Antibody variants against integration host factor subunit alpha

The target is integration host factor subunit alpha: MALTKAEMSEYLFDKLGLSKRDAKELVELFFEEIRRALENGEQVKLSGFGNFDLRDKNQRPGRNPKTGEDIPITARRVVTFRPGQKLKSRVENASPKDE

The starting antibody Fv, numbered sequentially along each chain, is: VH: QVQLVQSGAEVKKPGSSVKVSCKASGGTISDQVISWVRQAPGQGLEWMGWIVPFLGTTNYAQKFQGRVIITADESSNTAYMELNSLKSEDTAVYYCAKLSPPKDPSGKETSRTVPDIWGQGTMVTVSS VL: DIVLTQTPLSLPVSLGDQASISCRSSQSLLDSDGDTLLHWYLQKPGQSPKLLIYKVSNRFSGVPDRFSGSGSGTDFTLKISRVEAEDLGVYFCSQNTQLFPTTFGAGTKLELK

Predicted starting complex, target first:
């Protein structure tokens, strides 16, 4: 079972006493701000959790392996996530048999 | 029921900073969403921003972006609002408020979250 | 940002009068759930604001039935059927159709003639 945004929203509703709608929108806002920052070329640094970084891949020569035709590989922006030390330590210390 | 008690009045010079405290009692600050609102003398209410202390997240009104810092300290059960580079037009009463959804008499949630419990206000006077 | 315009800014009354306060928004306050997110607060002299009416017409707990709200679209009205001394103060409309920002009208001061 995977943690979902809906489940995060239910937790915030219970924990913070927000309306269900405001809890949902708070979760959505959190991820929307991450999307907006990355779209605008900004890093996202989440203390105690990890960082989202951007890498720009330049256009470079390429070739269609079936036809031999030259097809350039287009420039693109790639997002990476790097966990922080606190997150890594908590995952490493978790009991594997519960998995 | 959560109650909010704010720090006392302050007199500040232009260009300085002020930090207003908002101490929660009857509940834990991390269980609240705290909004800050100010009111210049004889004027209306102006939303400044809010904090969700449990998440450590803040949102600021565009007018105050870059000058306001809203924080919370779980150990003292207190939220703070710091306003920098004070000007005479920053003279106002500053309120903290807890956000809660209104409920009908049966306890059913009937609306989005609004400022519900307000602190008593803190007068900040900026004069040269 | 959504602008709320209140009229009048000052409303002198005698006790027992009916009072009527208007709030107009720069855009619809209808949210995706079909709720109209227009609220009224009363701030008595020397006190912090208190919620009076939520979602146009719903009286908050403990609010007397002489207070009523109405309106639709962008035009809203708060009425007091018989003004009492405890009703004096400044009335604000407020909206929260989005998670933020919350905005407020400039206020209407209800005061004795």

All structures and binding changes here are computed predictions, not measurements.

1. In the starting design, the current lead, heavy-chain Glu109 touches target Ser19 and hydrogen-bonds to the Lys20 backbone, while heavy-chain Thr113 lies against target Leu18 and hydrogen-bonds to Asp22. Do E109S and T113Y together affect predicted binding? Result: They seem to: it weakens greatly, and no reliable pose emerges. Serine may be too short or tyrosine too bulky, but their effects cannot be separated.

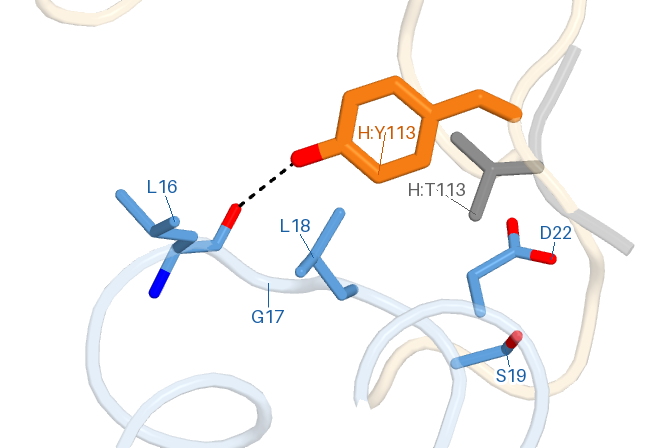
Heavy-chain T113Y beside target Leu18, Ser19 and Asp22, with the old side chain gray, the new one orange and target residues blue. Throughout, dashed lines are the polar contacts of just the one model drawn; some don't hold up in repeat predictions, and the text doesn't count them.

2. Heavy-chain Leu55 rests on target Leu12 and Leu26. Light-chain Asp31 forms a salt bridge with target Arg21, which light-chain Ser32 grazes. Will heavy-chain L55G with light-chain D31S and S32G let the binder engage more strongly? Result: No, far less strongly in the prediction, with its placement uncertain. Removing both hydrophobic packing and a charge pair is a plausible cause.

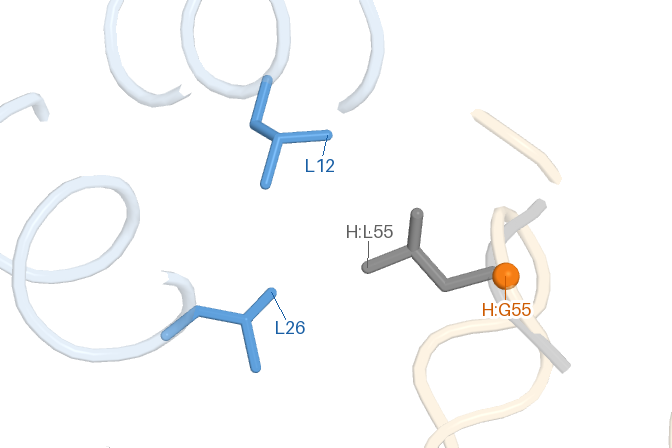
Heavy-chain L55G near target Leu12 and Leu26, overlaid on the earlier pose.

3. Heavy-chain Arg112 sits near the like-charged target Arg21 but forms salt bridges with Asp22 and Glu25. Heavy-chain Thr113 also bonds to target Asp22. After R112Y and T113M, does the binder attach better? Result: No, it is predicted to attach much less well, without a dependable pose. Neither replacement is charged, so the acidic patch probably loses its main partner.

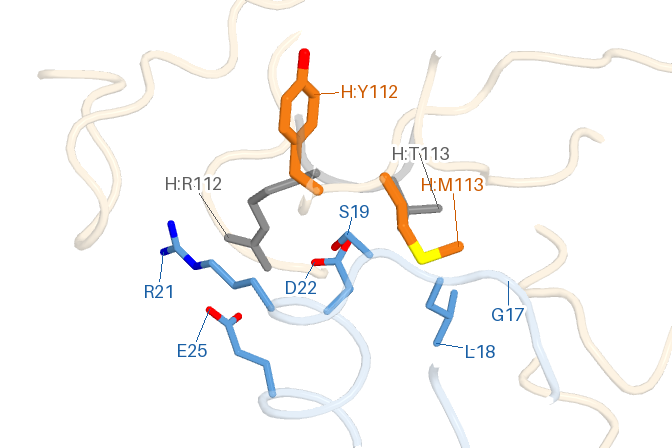
Heavy-chain R112Y and T113M near target Arg21, Asp22 and Glu25, overlaid on the earlier pose.

4. Heavy-chain Phe54 nestles against target Tyr11, Leu12 and Lys15, and heavy-chain Thr113 meets target Leu18 and Asp22. Would the F54T and T113N variant be a stronger or a weaker candidate? Result: Much weaker, the model suggests, and its position is unresolved. Threonine likely cannot cover the surface that the ring does, though the second mutation may contribute.

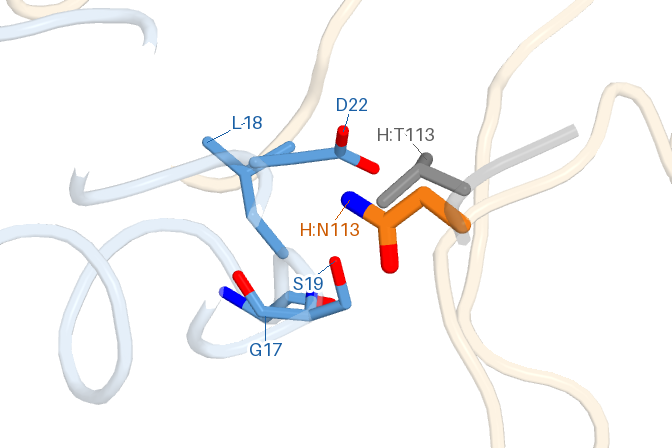
Heavy-chain T113N near target Leu18, Ser19 and Asp22, overlaid on the earlier pose.

5. Heavy-chain Glu109 contacts target Ser19 and Lys20, and heavy-chain Thr113 contacts target Leu18 and Asp22. Determine whether predicted binding rises after E109Y and T113Y. Result: No, it falls sharply, leaving no trustworthy pose. Tyr113 is shared with variant 1, which makes crowding there a suspect, but both variants also lose Glu109.

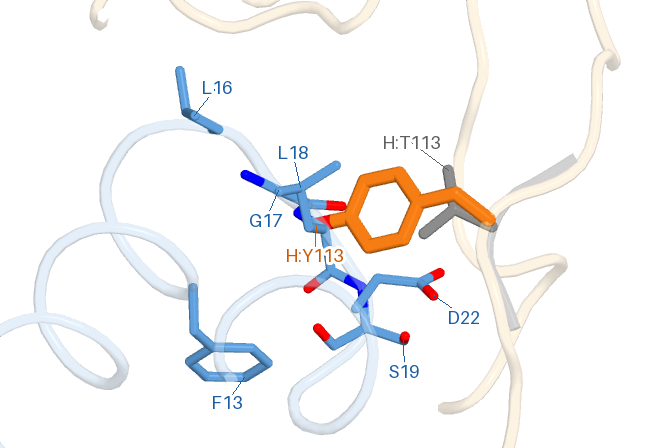
Heavy-chain T113Y near target Leu18, Ser19 and Asp22, overlaid on the earlier pose.

6. Heavy-chain Val52 touches target Leu26, and heavy-chain Phe54 covers target Tyr11, Leu12 and Lys15. Do V52I and F54E affect how the antibody binds? Result: They seem to: predicted binding weakens greatly, and the model cannot place the antibody reliably. Isoleucine is a modest change, so a charge on this largely hydrophobic patch is the likelier problem.

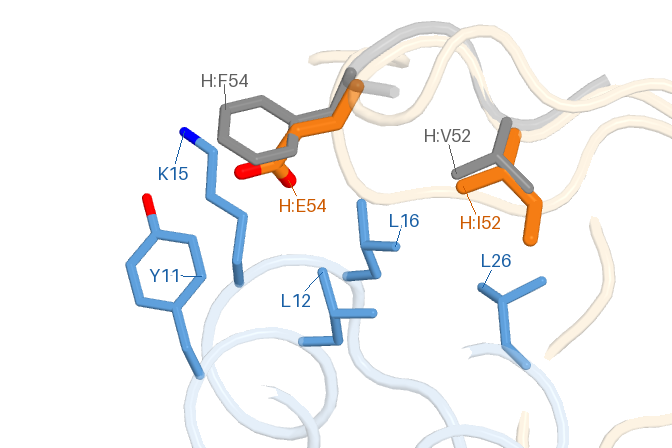
Heavy-chain V52I and F54E near target Tyr11, Leu12, Lys15 and Leu26, overlaid on the earlier pose.

7. Heavy-chain Ser30 brushes target Leu16, and light-chain Leu99 lies along target Asp22, Glu25 and Leu26. Will heavy-chain S30M with light-chain L99F strengthen engagement? Result: No, predicted binding is about the same, and the current lead stays. Met30 remains peripheral and Phe99 keeps only target Asp22. In the heavy chain, Val33 leaves target Leu16, while Trp50, Thr57 and Thr113 gain packing on target Leu29, Phe30 and Asp22, respectively. Gains and losses may cancel.

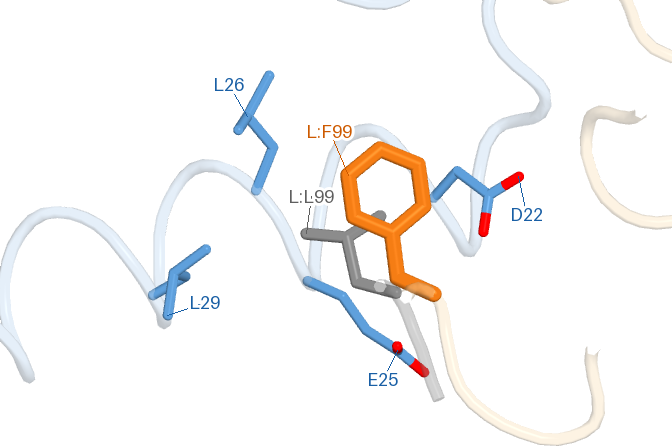
Light-chain L99F beside target Asp22, Glu25, Leu26 and Leu29.

8. Heavy-chain Gln32 makes only glancing contact with target Leu16. After Q32V, does the binder attach better than before? Result: Yes, it is predicted to attach better, and this becomes the current lead. Val32 is just as peripheral, and heavy-chain Val33 loses its packing on target Leu16, so the contacts do not explain the gain.

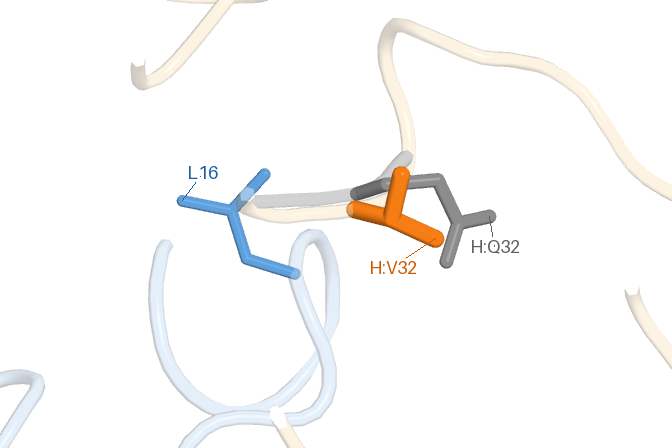
Heavy-chain Q32V beside target Leu16.

9. Heavy-chain Pro101 rests on target Leu18 and Ser19. In the current lead, heavy-chain Thr113 touches target Leu18 and hydrogen-bonds to Asp22 and the Ser19 backbone. Would the P101S and T113N variant be a stronger or a weaker candidate? Result: Weaker, by prediction. Ser101 loses target Leu18, and Asn113 gains a bond to the target Gly17 backbone but loses the side-chain bond to Asp22. Heavy-chain Ser111 bonds to target Ser19, while heavy-chain Glu109 lets go of Ser19 and Lys20. Without proline, the antibody loop may be less firmly shaped.

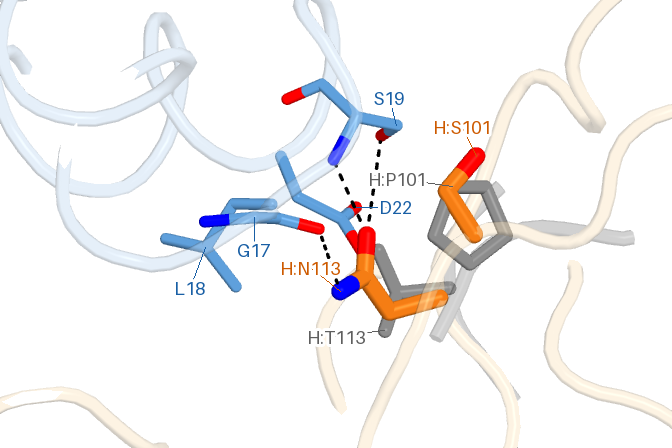
Heavy-chain P101S and T113N beside target Gly17, Leu18, Ser19 and Asp22.

10. Heavy-chain Thr113 bonds to target Asp22 through both its side chain and its backbone. Determine whether predicted binding rises after T113N alone. Result: No, it falls. Asn113 packs against target Leu18 and Asp22 and still bonds to the Ser19 backbone, but only its own backbone now bonds to Asp22. Losing the hydroxyl's bond probably costs something in this setting.

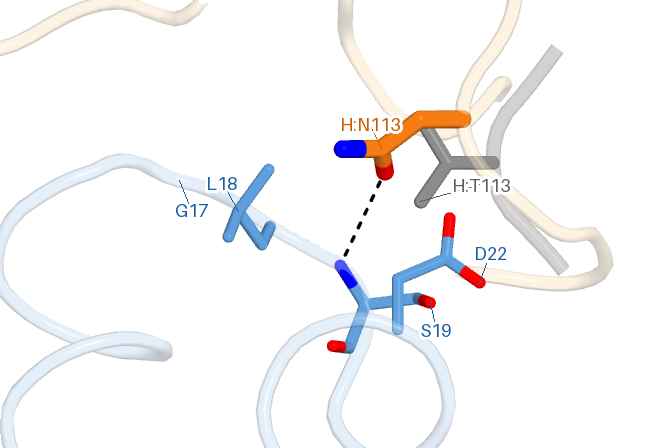
Heavy-chain T113N among target Gly17, Leu18, Ser19 and Asp22.

11. Heavy-chain Glu109 meets target Ser19 and Lys20, and heavy-chain Thr113 meets target Leu18, Ser19 and Asp22. Do E109W and T113N together affect binding? Result: They seem to: predicted binding improves, giving a new current lead. The pose shifts. Trp109 lies over target Lys15, Leu16 and Gly17 and bonds to the Asp14 backbone, while Asn113 bonds to target Gly17, Ser19 and Asp22. Heavy-chain Leu99 replaces Val33 and Pro101 against target Leu18, heavy-chain Ser100 bonds to target Gly17, and heavy-chain Thr57 reaches target Leu26. Since T113N alone is unfavorable, tryptophan makes the difference here, perhaps by reseating the loop.

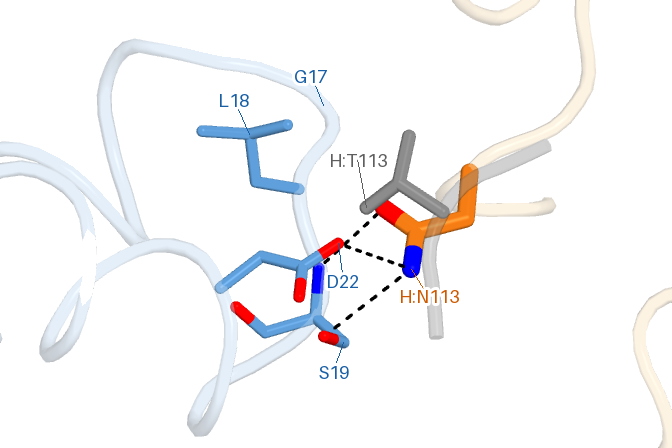
Heavy-chain T113N next to target Gly17, Leu18, Ser19 and Asp22.

12. Heavy-chain Thr57 touches target Leu26 and Leu29, and heavy-chain Trp109 spans target Asp14 to Gly17. Light-chain Pro101 has no consistent target contact. Will heavy-chain T57M and W109E with light-chain P101R strengthen engagement? Result: Yes, the binder is predicted to engage more strongly, and all three mutations enter the current lead. Met57 extends to target Phe30, Glu109 regains target Ser19 and Lys20, and Arg101 makes no lasting contact. Heavy-chain Pro101 and Arg112 return to target Ser19 and Arg21, respectively, while the new contacts of heavy-chain Leu99 and Ser100 lapse. Methionine's longer hydrophobic reach may help, but no variant isolates it.

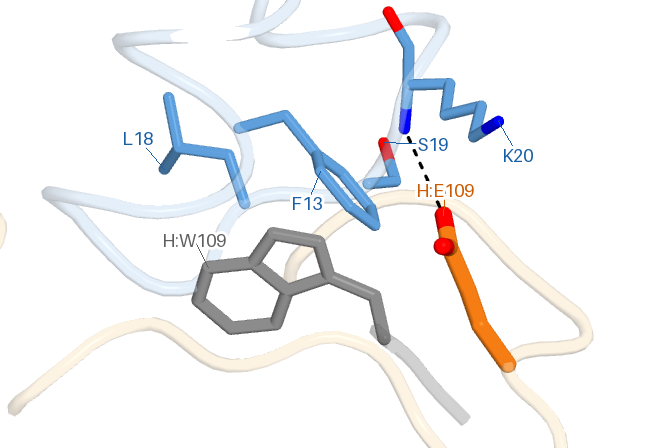
Heavy-chain W109E near target Leu18, Ser19 and Lys20, with the earlier binder overlaid on the new pose.

13. Heavy-chain Asp31 forms a salt bridge with target Lys15. Heavy-chain Asn113 packs on target Leu18 and Asp22 and bonds to the Gly17 and Ser19 backbones. After D31I and N113H, does the binder attach better? Result: No, it is predicted to attach far less well. Ile31 trades the salt bridge for contact with target Leu16. His113 bonds to target Asp22 but loses Gly17 and Ser19, and heavy-chain Arg112 no longer packs on target Arg21 and Asp22. The lost polar contacts probably outweigh the added packing.

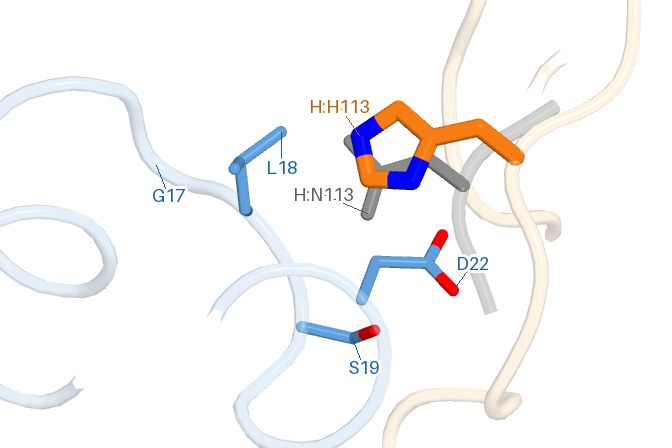
Heavy-chain N113H beside target Gly17, Leu18, Ser19 and Asp22.

14. Heavy-chain Phe54 sits against target Tyr11, Leu12 and Lys15. Would the F54Y variant be a stronger or a weaker candidate? Result: Neither; the prediction is about equivalent, so the current lead stays. Tyr54 keeps this packing and adds a hydrogen bond to target Tyr11. The ring seems to be what matters, with the new bond perhaps only replacing one to water.

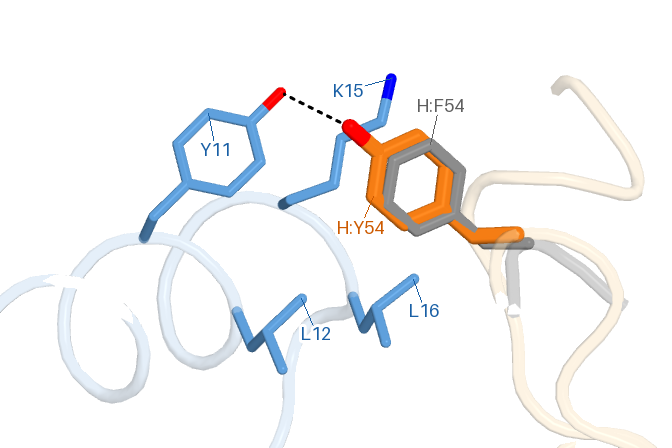
Heavy-chain F54Y beside target Tyr11, Leu12, Lys15 and Leu16.

15. In the heavy chain, Met57 covers target Leu26, Leu29 and Phe30, Pro101 touches target Leu18 and Ser19, and Lys103 has no stable contact. Determine whether predicted binding rises after heavy-chain M57R, P101R and K103Y. Result: No, it falls steeply, and no convincing pose remains. Arginines probably suit these hydrophobic contacts poorly, though no single mutation can be blamed.

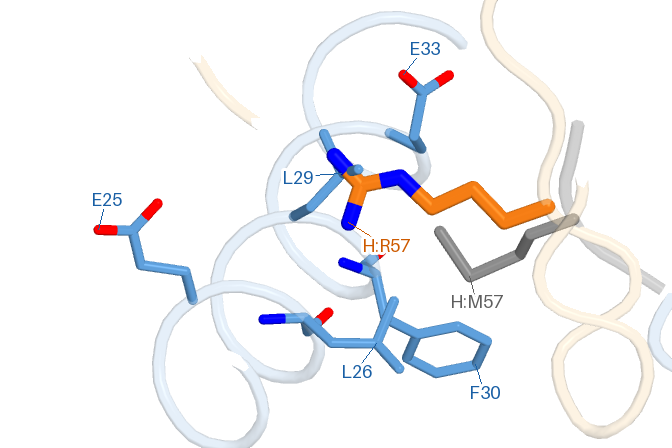
Heavy-chain M57R near target Leu26, Leu29 and Phe30, overlaid on the earlier pose.

16. In the heavy chain, Asp31 pairs with target Lys15, Val33 skims target Leu18, and Arg112 pairs with target Asp22 and Glu25. Do D31E, V33A and R112K affect binding? Result: They seem to: predicted binding weakens greatly. Glu31 and Lys112 keep the salt bridges, and Ala33 still skims target Leu18. Heavy-chain Asn113 exchanges its bond to the target Gly17 backbone for one to the Ser19 side chain. These small contact changes do not account for so large a drop.

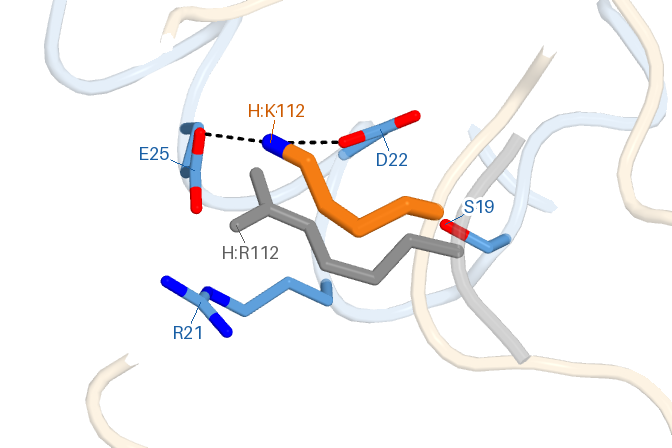
Heavy-chain R112K beside target Ser19, Arg21, Asp22 and Glu25.

The best design is variant 12, carrying heavy-chain Q32V, T57M and T113N and light-chain P101R. It is predicted to bind far better than the start, with a confidently modelled interface: VH: QVQLVQSGAEVKKPGSSVKVSCKASGGTISDVVISWVRQAPGQGLEWMGWIVPFLGMTNYAQKFQGRVIITADESSNTAYMELNSLKSEDTAVYYCAKLSPPKDPSGKETSRNVPDIWGQGTMVTVSS VL: DIVLTQTPLSLPVSLGDQASISCRSSQSLLDSDGDTLLHWYLQKPGQSPKLLIYKVSNRFSGVPDRFSGSGSGTDFTLKISRVEAEDLGVYFCSQNTQLFRTTFGAGTKLELK

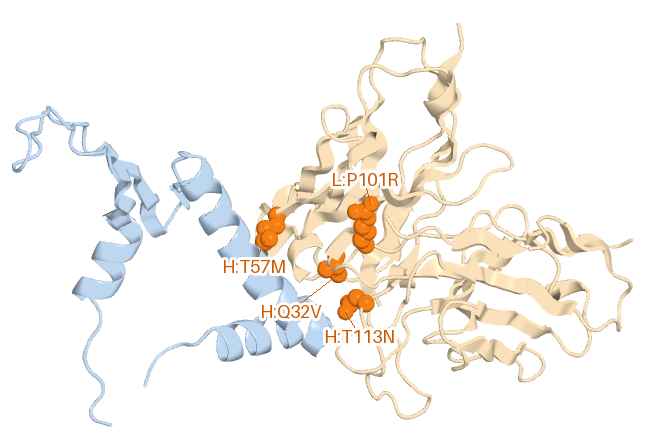
The final complex, with the target pale blue, the binder pale orange and side chains that differ from the start as orange spheres.

The predictions favor hydrophobic cover for the target's helices: phenylalanine or tyrosine at heavy-chain 54 against target Tyr11, Leu12 and Lys15, and heavy-chain Trp50, Val52, Leu55 and Met57 across target Leu26, Leu29 and Phe30. Light-chain Leu99 and Phe100 add packing around target Asp22 and Leu26. Valine is favored over glutamine at heavy-chain 32, for reasons the contacts leave open.

They also favor matched charges: heavy-chain Asp31 for target Lys15, heavy-chain Arg112 for target Asp22 and Glu25, and light-chain Asp31 and Asp33 for target Arg21. The target's Gly17 to Ser19 loop suits heavy-chain Pro101, with Glu109 reaching the target Lys20 backbone. Heavy-chain 113 suits a small polar residue, though asparagine appears in an improved design only alongside other mutations.

The predictions argue against large side chains at heavy-chain 113, charges or truncations in the hydrophobic patch, and disturbing the salt bridges, even with like-charged replacements. These warnings come from combined mutations, so each position's share remains uncertain.